# An antibody Fv against an archaeal CRM domain-containing protein

The target is a CRM domain-containing protein from Archaea: MYHMWKNFQDKPEGFNMKSIPSRILKLSADPSMRPTVRVGKSGSTEAIIAELKDQLENRELVKVKANRGIVGNSSERGGLFTSLAIQTGSRLVFQRGNVAVFWSGK

The starting Fv, numbered sequentially along each chain: VH: QVQLQESGPGLVKPSQTLSLTCSFSGFSLSTRGYAVGWIRQPSGKGLEWLAHITYSDVKLYNPSLKSRLTISKDTSKNQVSLKITSVTAADTAVYFCARLNFKKVGFDSWGQGTLVTVSS VL: DIQMTQSTSSLSASVGDRVTITCRASQSIFNILNWYQQKPGKAVKLLIYWASKLHSGVPSRFSGSGSGTDYTLTISSLQQEDFATYFCQQVTDAPLTFGQGTKLEIK

Predicted starting complex, target first:
Amino acid sequence: MYHMWKNFQDKPEGFNMKSIPSRILKLSADPSMRPTVRVGKSGSTEAIIAELKDQLENRELVKVKANRGIVGNSSERGGLFTSLAIQTGSRLVFQRGNVAVFWSGK
Amino acid sequence: QVQLQESGPGLVKPSQTLSLTCSFSGFSLSTRGYAVGWIRQPSGKGLEWLAHITYSDVKLYNPSLKSRLTISKDTSKNQVSLKITSVTAADTAVYFCARLNFKKVGFDSWGQGTLVTVSS
Amino acid sequence: DIQMTQSTSSLSASVGDRVTITCRASQSIFNILNWYQQKPGKAVKLLIYWASKLHSGVPSRFSGSGSGTDYTLTISSLQQEDFATYFCQQVTDAPLTFGQGTKLEIK
């Protein structure tokens, strides 16, 4: 499992990482969750980052799918999803293939 | 050309607050793509990541320093600042600022570092 | 915390040698691993990102490989300017931890 750091709940500025609750891990691995953000050939554009940030303001978990053929190998996929977590201030709590789930930490 | 330069007090007494400023050019934190972070190195020792702040004001801190750290930016001045409260001799180190490039997920440009000594 | 271990703290070599520096992570970091070069009095340089991608301007004698927990930096033919300290770093989870460093010294 991959993890990425962001601000923890209830702190006004930056904070230490907390353990991911088992509830979050279970929900993030639920195959019935549908992706609501898709990353195309342009990668992690400003529009994609803004959309993911906006959804994370309203949802605890957001699933992102990178369209097939956009990134070629596991390192490129890992780099893409890790960079999205950093830029949105969220944590990467699940990844398999071309999909990843991000936790708002709220 | 991307450049970063640290400035700091040189000498700080124990229990005081250490304040550092990173001034940079050749890129901005007003648009996406980057963060600026702080890494320190005690003499003869390894590198320790302290914190970073992104273009969108997302901040992340090293948990081992708990709540002693505060990072902030002034995007109009191309500056990032770090404060470390309640310093001890263990905070003596060379302090670097560096740019985190989100396409690489790597610190791709570093300042030369500034030595801070905590001594009575 | 993810621990990064460079088991060799110091390595002696001659110009022209093939040099390999190892780095081991305490858990899988999925190839999101950087290598840096540090020389006294100079800014730290990024050499390799994503375990194997060469940063722009870095000579092709540098290469990186590995997966999972085990990673290597290779210098195929050592040059005078390559004597330095080399650090690996993981960026998959905070704290963004570095290895302890491997100092490459002239034999």

All structures and effects on binding described here are inferred by computation, and none has been measured.

## CDR-H3 and the target helix

The first variant, VH F102D, is a far poorer predicted binder than the starting design. VH Phe102, in CDR-H3, rests against Ile86 and Gln87 on a target helix, and with aspartate there the Fv cannot be placed reliably. The likely cost is losing a nonpolar surface and forcing a carboxylate to shed water beside an isoleucine. The starting sequence remains the working design.

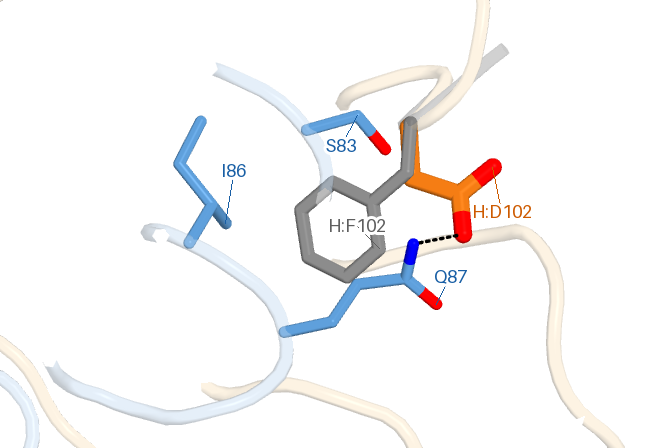
VH F102D near target Ser83, Ile86 and Gln87, with the old side chain gray, the new one orange and target residues blue. Throughout, dashed lines are the polar contacts of just the one model drawn; some don't hold up in repeat predictions, and the text doesn't count them.

## CDR-L3, CDR-H2 and the loop beyond the helix

VL A94L underperforms the working design in silico. VL Ala94, in CDR-L3, has no consistent contact with the target, and the leucine variant yields no dependable model of the complex, so the contacts cannot explain the loss. Alanine is retained.

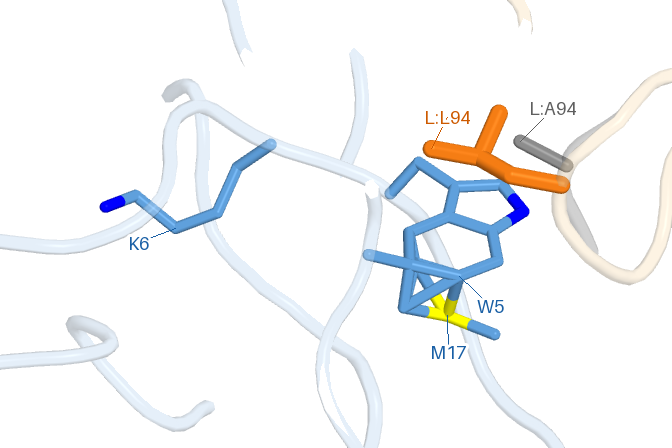
VL A94L laid onto the earlier design's pose, near target Trp5, Lys6 and Met17.

VH L60Q + VL A94W is a better predicted binder and becomes the working design. Neither original residue engages the target steadily. Now VH Gln60, in CDR-H2, lies against target Gly89 and hydrogen-bonds to its backbone, while VL Trp94 packs against target Ile86 and Arg91 and bonds to the backbone of Ser90. An amide and an indole can both donate hydrogen bonds to an exposed loop, and the indole adds a broad nonpolar face.

The Fv also repositions: VH Ser64 meets target Phe15, VH Val105 meets target Ser83, and the backbone of VH Phe102 bonds to that serine, while VH Tyr55 stops packing against target Gln87. This comparison cannot divide the credit between the mutations.

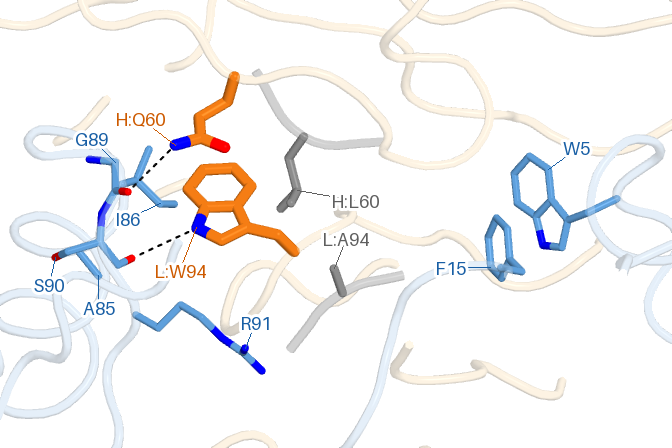
VH L60Q + VL A94W with target Ile86, Gly89, Ser90 and Arg91.

## CDR-H1 and target Glu46

VH R32P outperforms the working design in silico and is carried forward. VH Arg32, in CDR-H1, hydrogen-bonds to the backbone of target Ser44 and lies along Thr45 and Glu46. Proline keeps only the Glu46 contact, and VH Ser64 leaves target Phe15 as the Fv moves. The contacts do not account for the gain, though proline may hold the loop in a useful conformation.

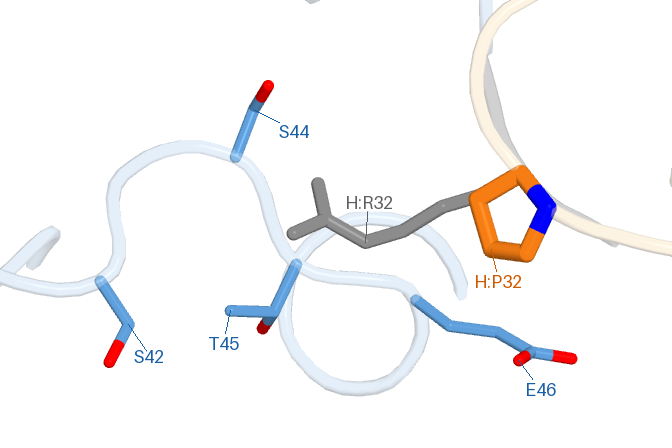
VH R32P beside target Ser44, Thr45 and Glu46.

## The target strand at Arg91 and the neighboring helices

With VL D93S, the Fv is a poorer predicted binder. VL Asp93, in CDR-L3, forms a salt bridge with Arg91 on a target strand, whereas the shorter, neutral serine only grazes it. The adjacent VL Trp94 also loses a contact with target Gly89. Loss of the charge pair is the simplest reading, and aspartate stays.

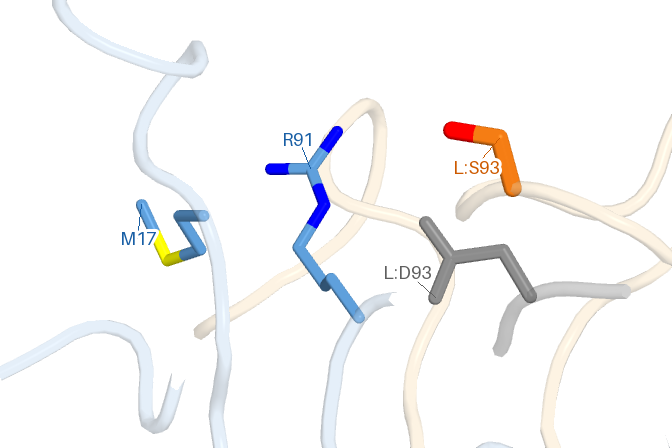
VL D93S with target Arg91 and Met17.

VH L100V + V105I, both in CDR-H3, underperforms in silico and is set aside. VH Leu100 just brushes target Ile86, and valine there has no steady partner. VH Ile105 spreads across target Gly79, Thr82 and Ser83, where valine meets only Ser83. In the shifted complex VH Val58 gains target Thr88, but VL Phe30 loses target Leu92 and Gln95. Extra bulk against the helix may displace VL, although either mutation could be responsible.

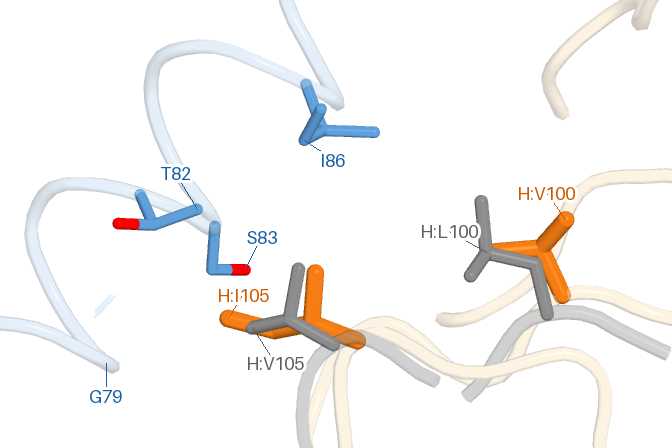
VH L100V + V105I facing target Gly79, Thr82, Ser83 and Ile86.

VH P32Q + VL D93Y is a poorer predicted binder than the working design, which stands. VH Gln32 preserves proline's contact with target Glu46 and adds hydrogen bonds to Gln87 and the Ser44 backbone. VL Tyr93 trades the salt bridge to target Arg91 for packing against Leu92. VH His52, Val58 and Leu100 gain contacts along the target helix, but VH Gln60 loses its bond to target Gly89 and CDR-H3 loses its hold on target Ser83. The missing charge would fit the D93S result, though the two mutations are not separated here.

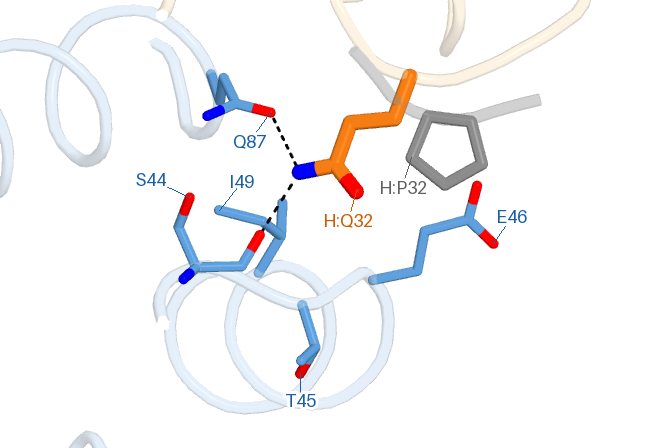
VH P32Q with target Ser44, Glu46 and Gln87.

VH V105F underperforms by a wide margin in silico, so valine is kept. The ring extends valine's contact with target Ser83 to Ile86, and VH Val58 picks up target Thr88. However, the backbone bond from VH Phe102 to target Ser83 breaks, and VL Phe30 again leaves target Leu92 and Gln95. The space against the helix seems too shallow to take a ring without moving the whole Fv.

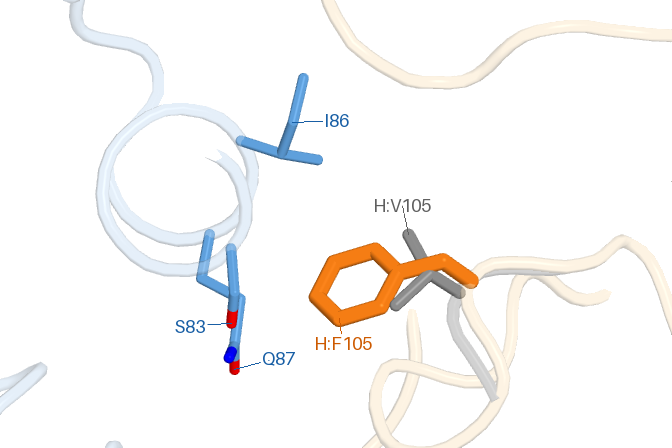
VH V105F near target Ser83, Ile86 and Gln87, with the old binder laid onto the new pose.

## The target loop at Gly89 and Ser90

VL W94Y gives a poorer predicted binder. VL Trp94 spans target Ile86, Gly89 and Arg91 and bonds to the Ser90 backbone, while tyrosine contacts target Met17 instead. VH Gln60 also stops packing against target Gly89, although VH Val105 gains target Thr82. Being aromatic is apparently not enough, and the indole's breadth and the placement of its NH may both matter. Tryptophan remains.

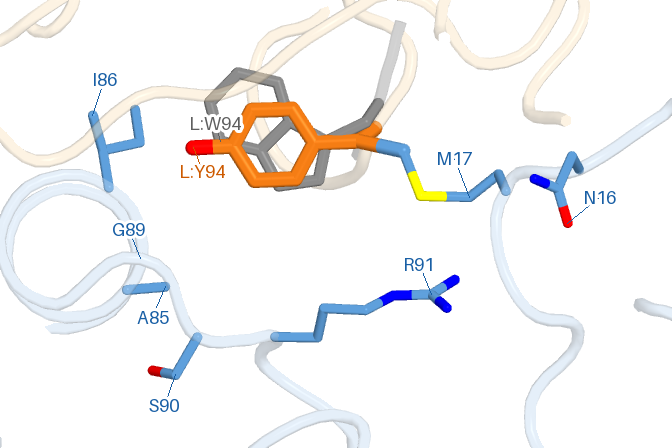
VL W94Y among target Met17, Ile86, Gly89, Ser90 and Arg91.

VH Q60L, a return to the starting residue, underperforms in silico. Leucine still lies against target Gly89 but cannot make glutamine's hydrogen bond to its backbone. This isolates one half of the earlier double mutation: with VL Trp94 present, glutamine contributes in its own right, probably through that bond, and it is retained.

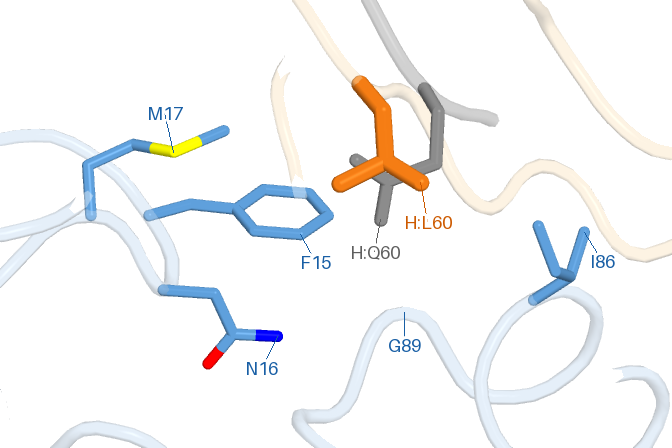
VH Q60L near target Met17, Ile86 and Gly89.

## The VH loops around target Gln87 and the interface rim

VH F102L is a better predicted binder and becomes the working design. Leucine keeps the backbone bond to target Ser83 and the contact with Gln87, giving up phenylalanine's contact with Ile86. As the Fv resettles, VH Tyr55 packs against and hydrogen-bonds to target Glu46, and VH Val58 reaches target Gln87, while VH Gln60 and VL Trp94 no longer pack against target Gly89. A smaller side chain that is still nonpolar plausibly lets CDR-H2 approach the target helices more closely.

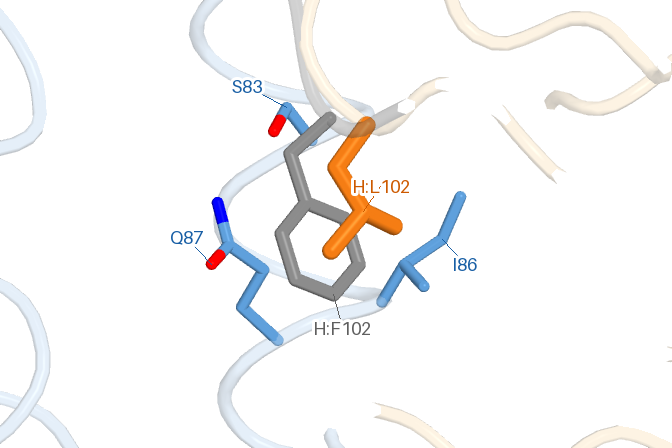
VH F102L against target Ser83, Ile86 and Gln87.

VH K59I performs about the same as the working design in silico and is not adopted. VH Lys59, in CDR-H2, has no persistent target contact, whereas isoleucine touches target Gly14. That peripheral contact appears to be worth little.

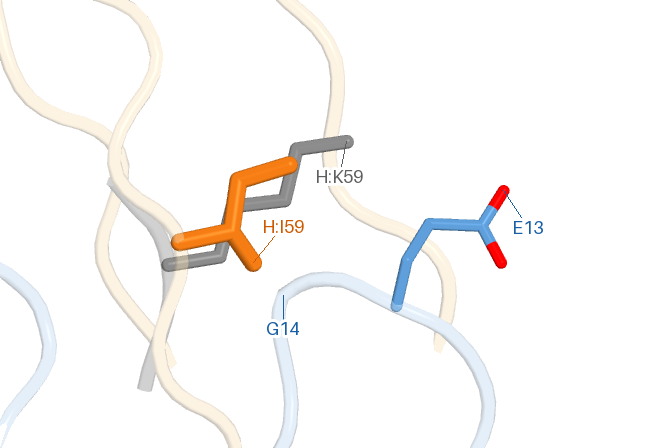
VH K59I beside target Glu13 and Gly14.

VH L102R + V105Y is a far poorer predicted binder and is dropped. VH Leu102 and Val105 sit against target Gln87 and Ser83, respectively, and their replacements leave no trustworthy arrangement to inspect. A long charged side chain and a bulky ring probably both fit this helix badly, in keeping with F102D and V105F, but their shares of the loss are unknown.

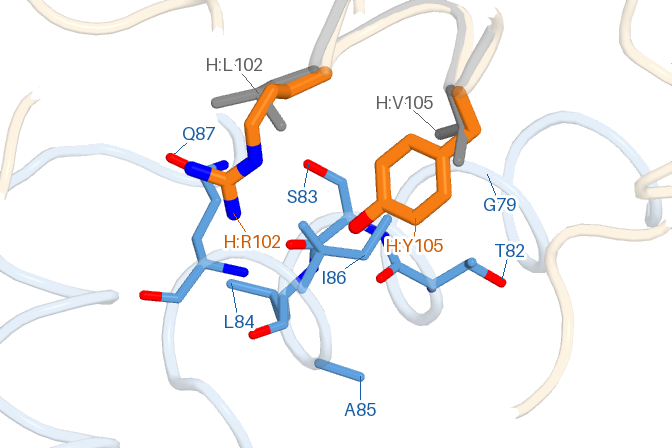
VH L102R + V105Y laid onto the earlier design's pose, near target Thr82, Ser83, Ile86 and Gln87.

VH P32F + Y61I underperforms in silico, and neither mutation is kept. VH Phe32 adds target Thr45 to proline's Glu46 contact, while VH position 61, in CDR-H2, has no steady contact with either residue. VH Val105 gains target Thr82 and Ile86, and VL Lys53 forms a salt bridge with target Glu76, but VH Tyr55 loses target Glu46 altogether. That loss may outweigh the gains, though an indirect effect of Y61I cannot be excluded.

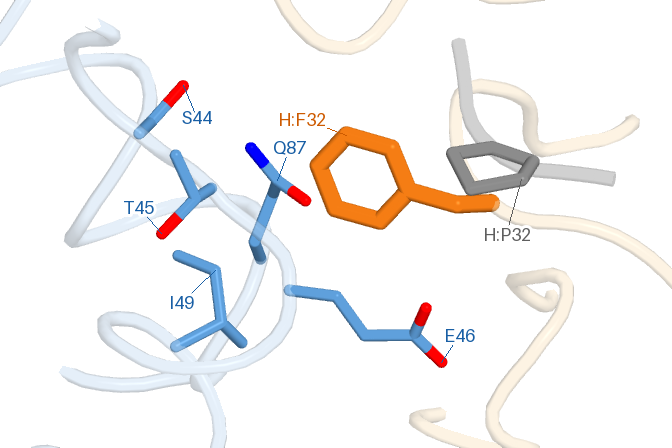
VH P32F near target Thr45, Glu46 and Ile49.

VH L102Y makes a much poorer predicted binder. Tyrosine preserves the backbone bond to target Ser83 and the Gln87 contact, and reaches Ile86 as phenylalanine does. VH Leu100 and Val105 also add packing along the helix. Yet VH Tyr55 loses its hydrogen bonds to target Glu46 and Gln87, along with its packing against Glu46. The ring and its hydroxyl seem to be accommodated at CDR-H2's expense, and leucine stays.

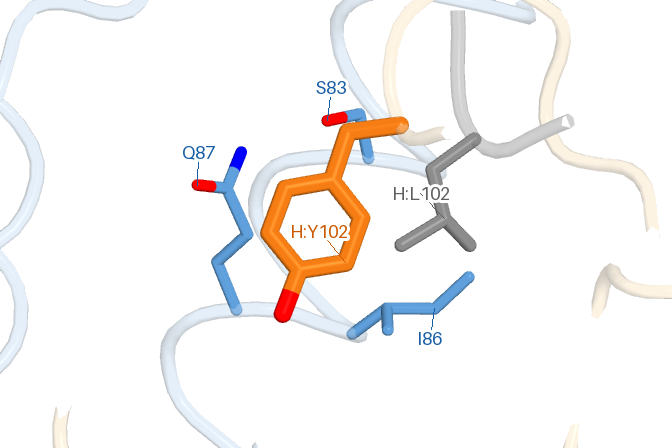
VH L102Y with target Ser83, Ile86 and Gln87.

VH K59H leaves predicted binding essentially unchanged, so lysine remains. Neither side chain engages the target steadily, and a shift that brings VL Asn31 against target Ser75 gives no clear benefit. Together with K59I, this suggests a tolerant position.

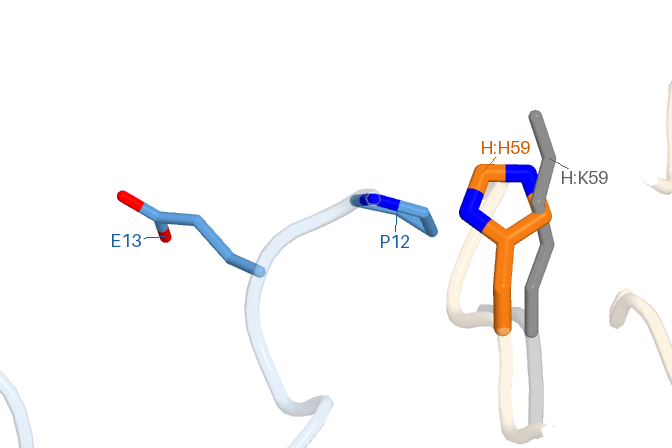
VH K59H near target Pro12 and Glu13.

VH P32Y + Q60N underperforms the working design in silico and is not carried forward. VH Tyr32 keeps the contact with target Glu46 and adds hydrogen bonds to Ser44, including its backbone. VH Asn60, one methylene shorter than glutamine, bonds to the backbone of target Ile86 instead of Gly89. VH Val58 gains target Lys53, while VH Tyr55 loses its bond to target Glu46. Either the redirected amide or the larger residue in CDR-H1 could explain the decline.

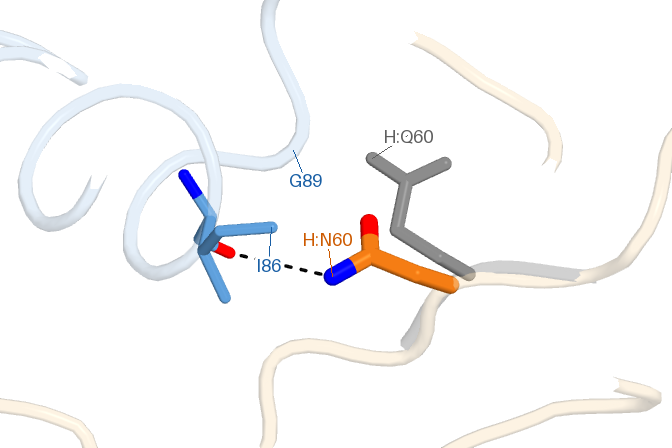
VH Q60N with target Ile86 and Gly89, the old binder laid onto the new pose.

VH V105T is roughly level with the working design in silico, and valine is retained. Threonine touches target Thr82 and Ile86 as well as valine's partner, Ser83, without moving the Fv. The two side chains have nearly the same branched shape, suggesting that size matters more here than strict hydrophobicity.

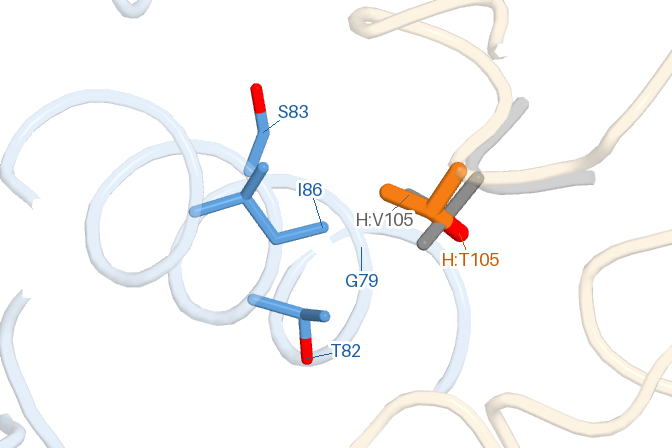
VH V105T facing target Gly79, Thr82, Ser83 and Ile86.

## The interface as a whole

The best design in the series carries VH R32P + L60Q + F102L together with VL A94W. It is a far better predicted binder than the start, and its interface is modelled with confidence.

Its sequence is: VH: QVQLQESGPGLVKPSQTLSLTCSFSGFSLSTPGYAVGWIRQPSGKGLEWLAHITYSDVKQYNPSLKSRLTISKDTSKNQVSLKITSVTAADTAVYFCARLNLKKVGFDSWGQGTLVTVSS VL: DIQMTQSTSSLSASVGDRVTITCRASQSIFNILNWYQQKPGKAVKLLIYWASKLHSGVPSRFSGSGSGTDYTLTISSLQQEDFATYFCQQVTDWPLTFGQGTKLEIK

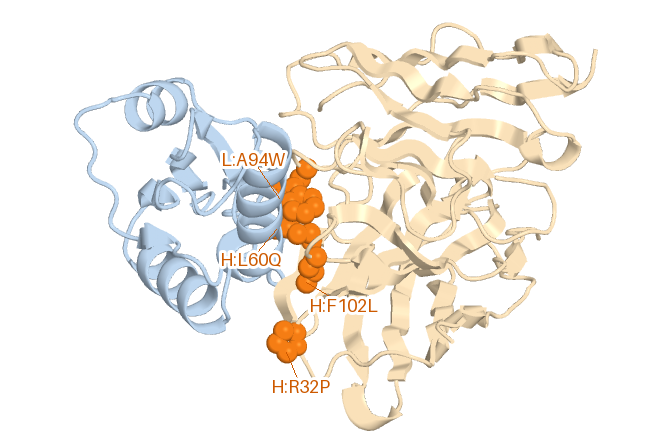
The whole final complex, with the target pale blue, the binder pale orange and the side chains that differ from the start as orange spheres.

The predictions favor compact CDR-H3 side chains against the target helix bearing Ser83 and Gln87. VH position 102 does best with leucine, whose backbone bonds to target Ser83, and VH position 105 accepts valine or threonine. Beyond the helix, the preference is for specific partners: glutamine at VH 60 for the target Gly89 backbone, aspartate at VL 93 for target Arg91, and tryptophan at VL 94 across target Ile86 and Arg91. Proline is favored at VH 32 beside target Glu46, although only its comparison with arginine is isolated. VH position 59 tolerates both replacements tried.

Several unmutated residues complete the modelled interface, so their preferences are untested. VH Tyr55 bonds to target Glu46 and Gln87, VL Phe30 covers target Leu92 and Gln95, and VL Ile32 and Trp50 lie over the helix around target Gly79.

The predictions argue against charge or tyrosine at VH 102, aromatic bulk at VH 105, and removal of the VL 93 carboxylate. Larger side chains often gain contacts locally while costing others at VH Tyr55 or VL Phe30, so the favored residues are those that fit their own site and leave the rest of the Fv seated.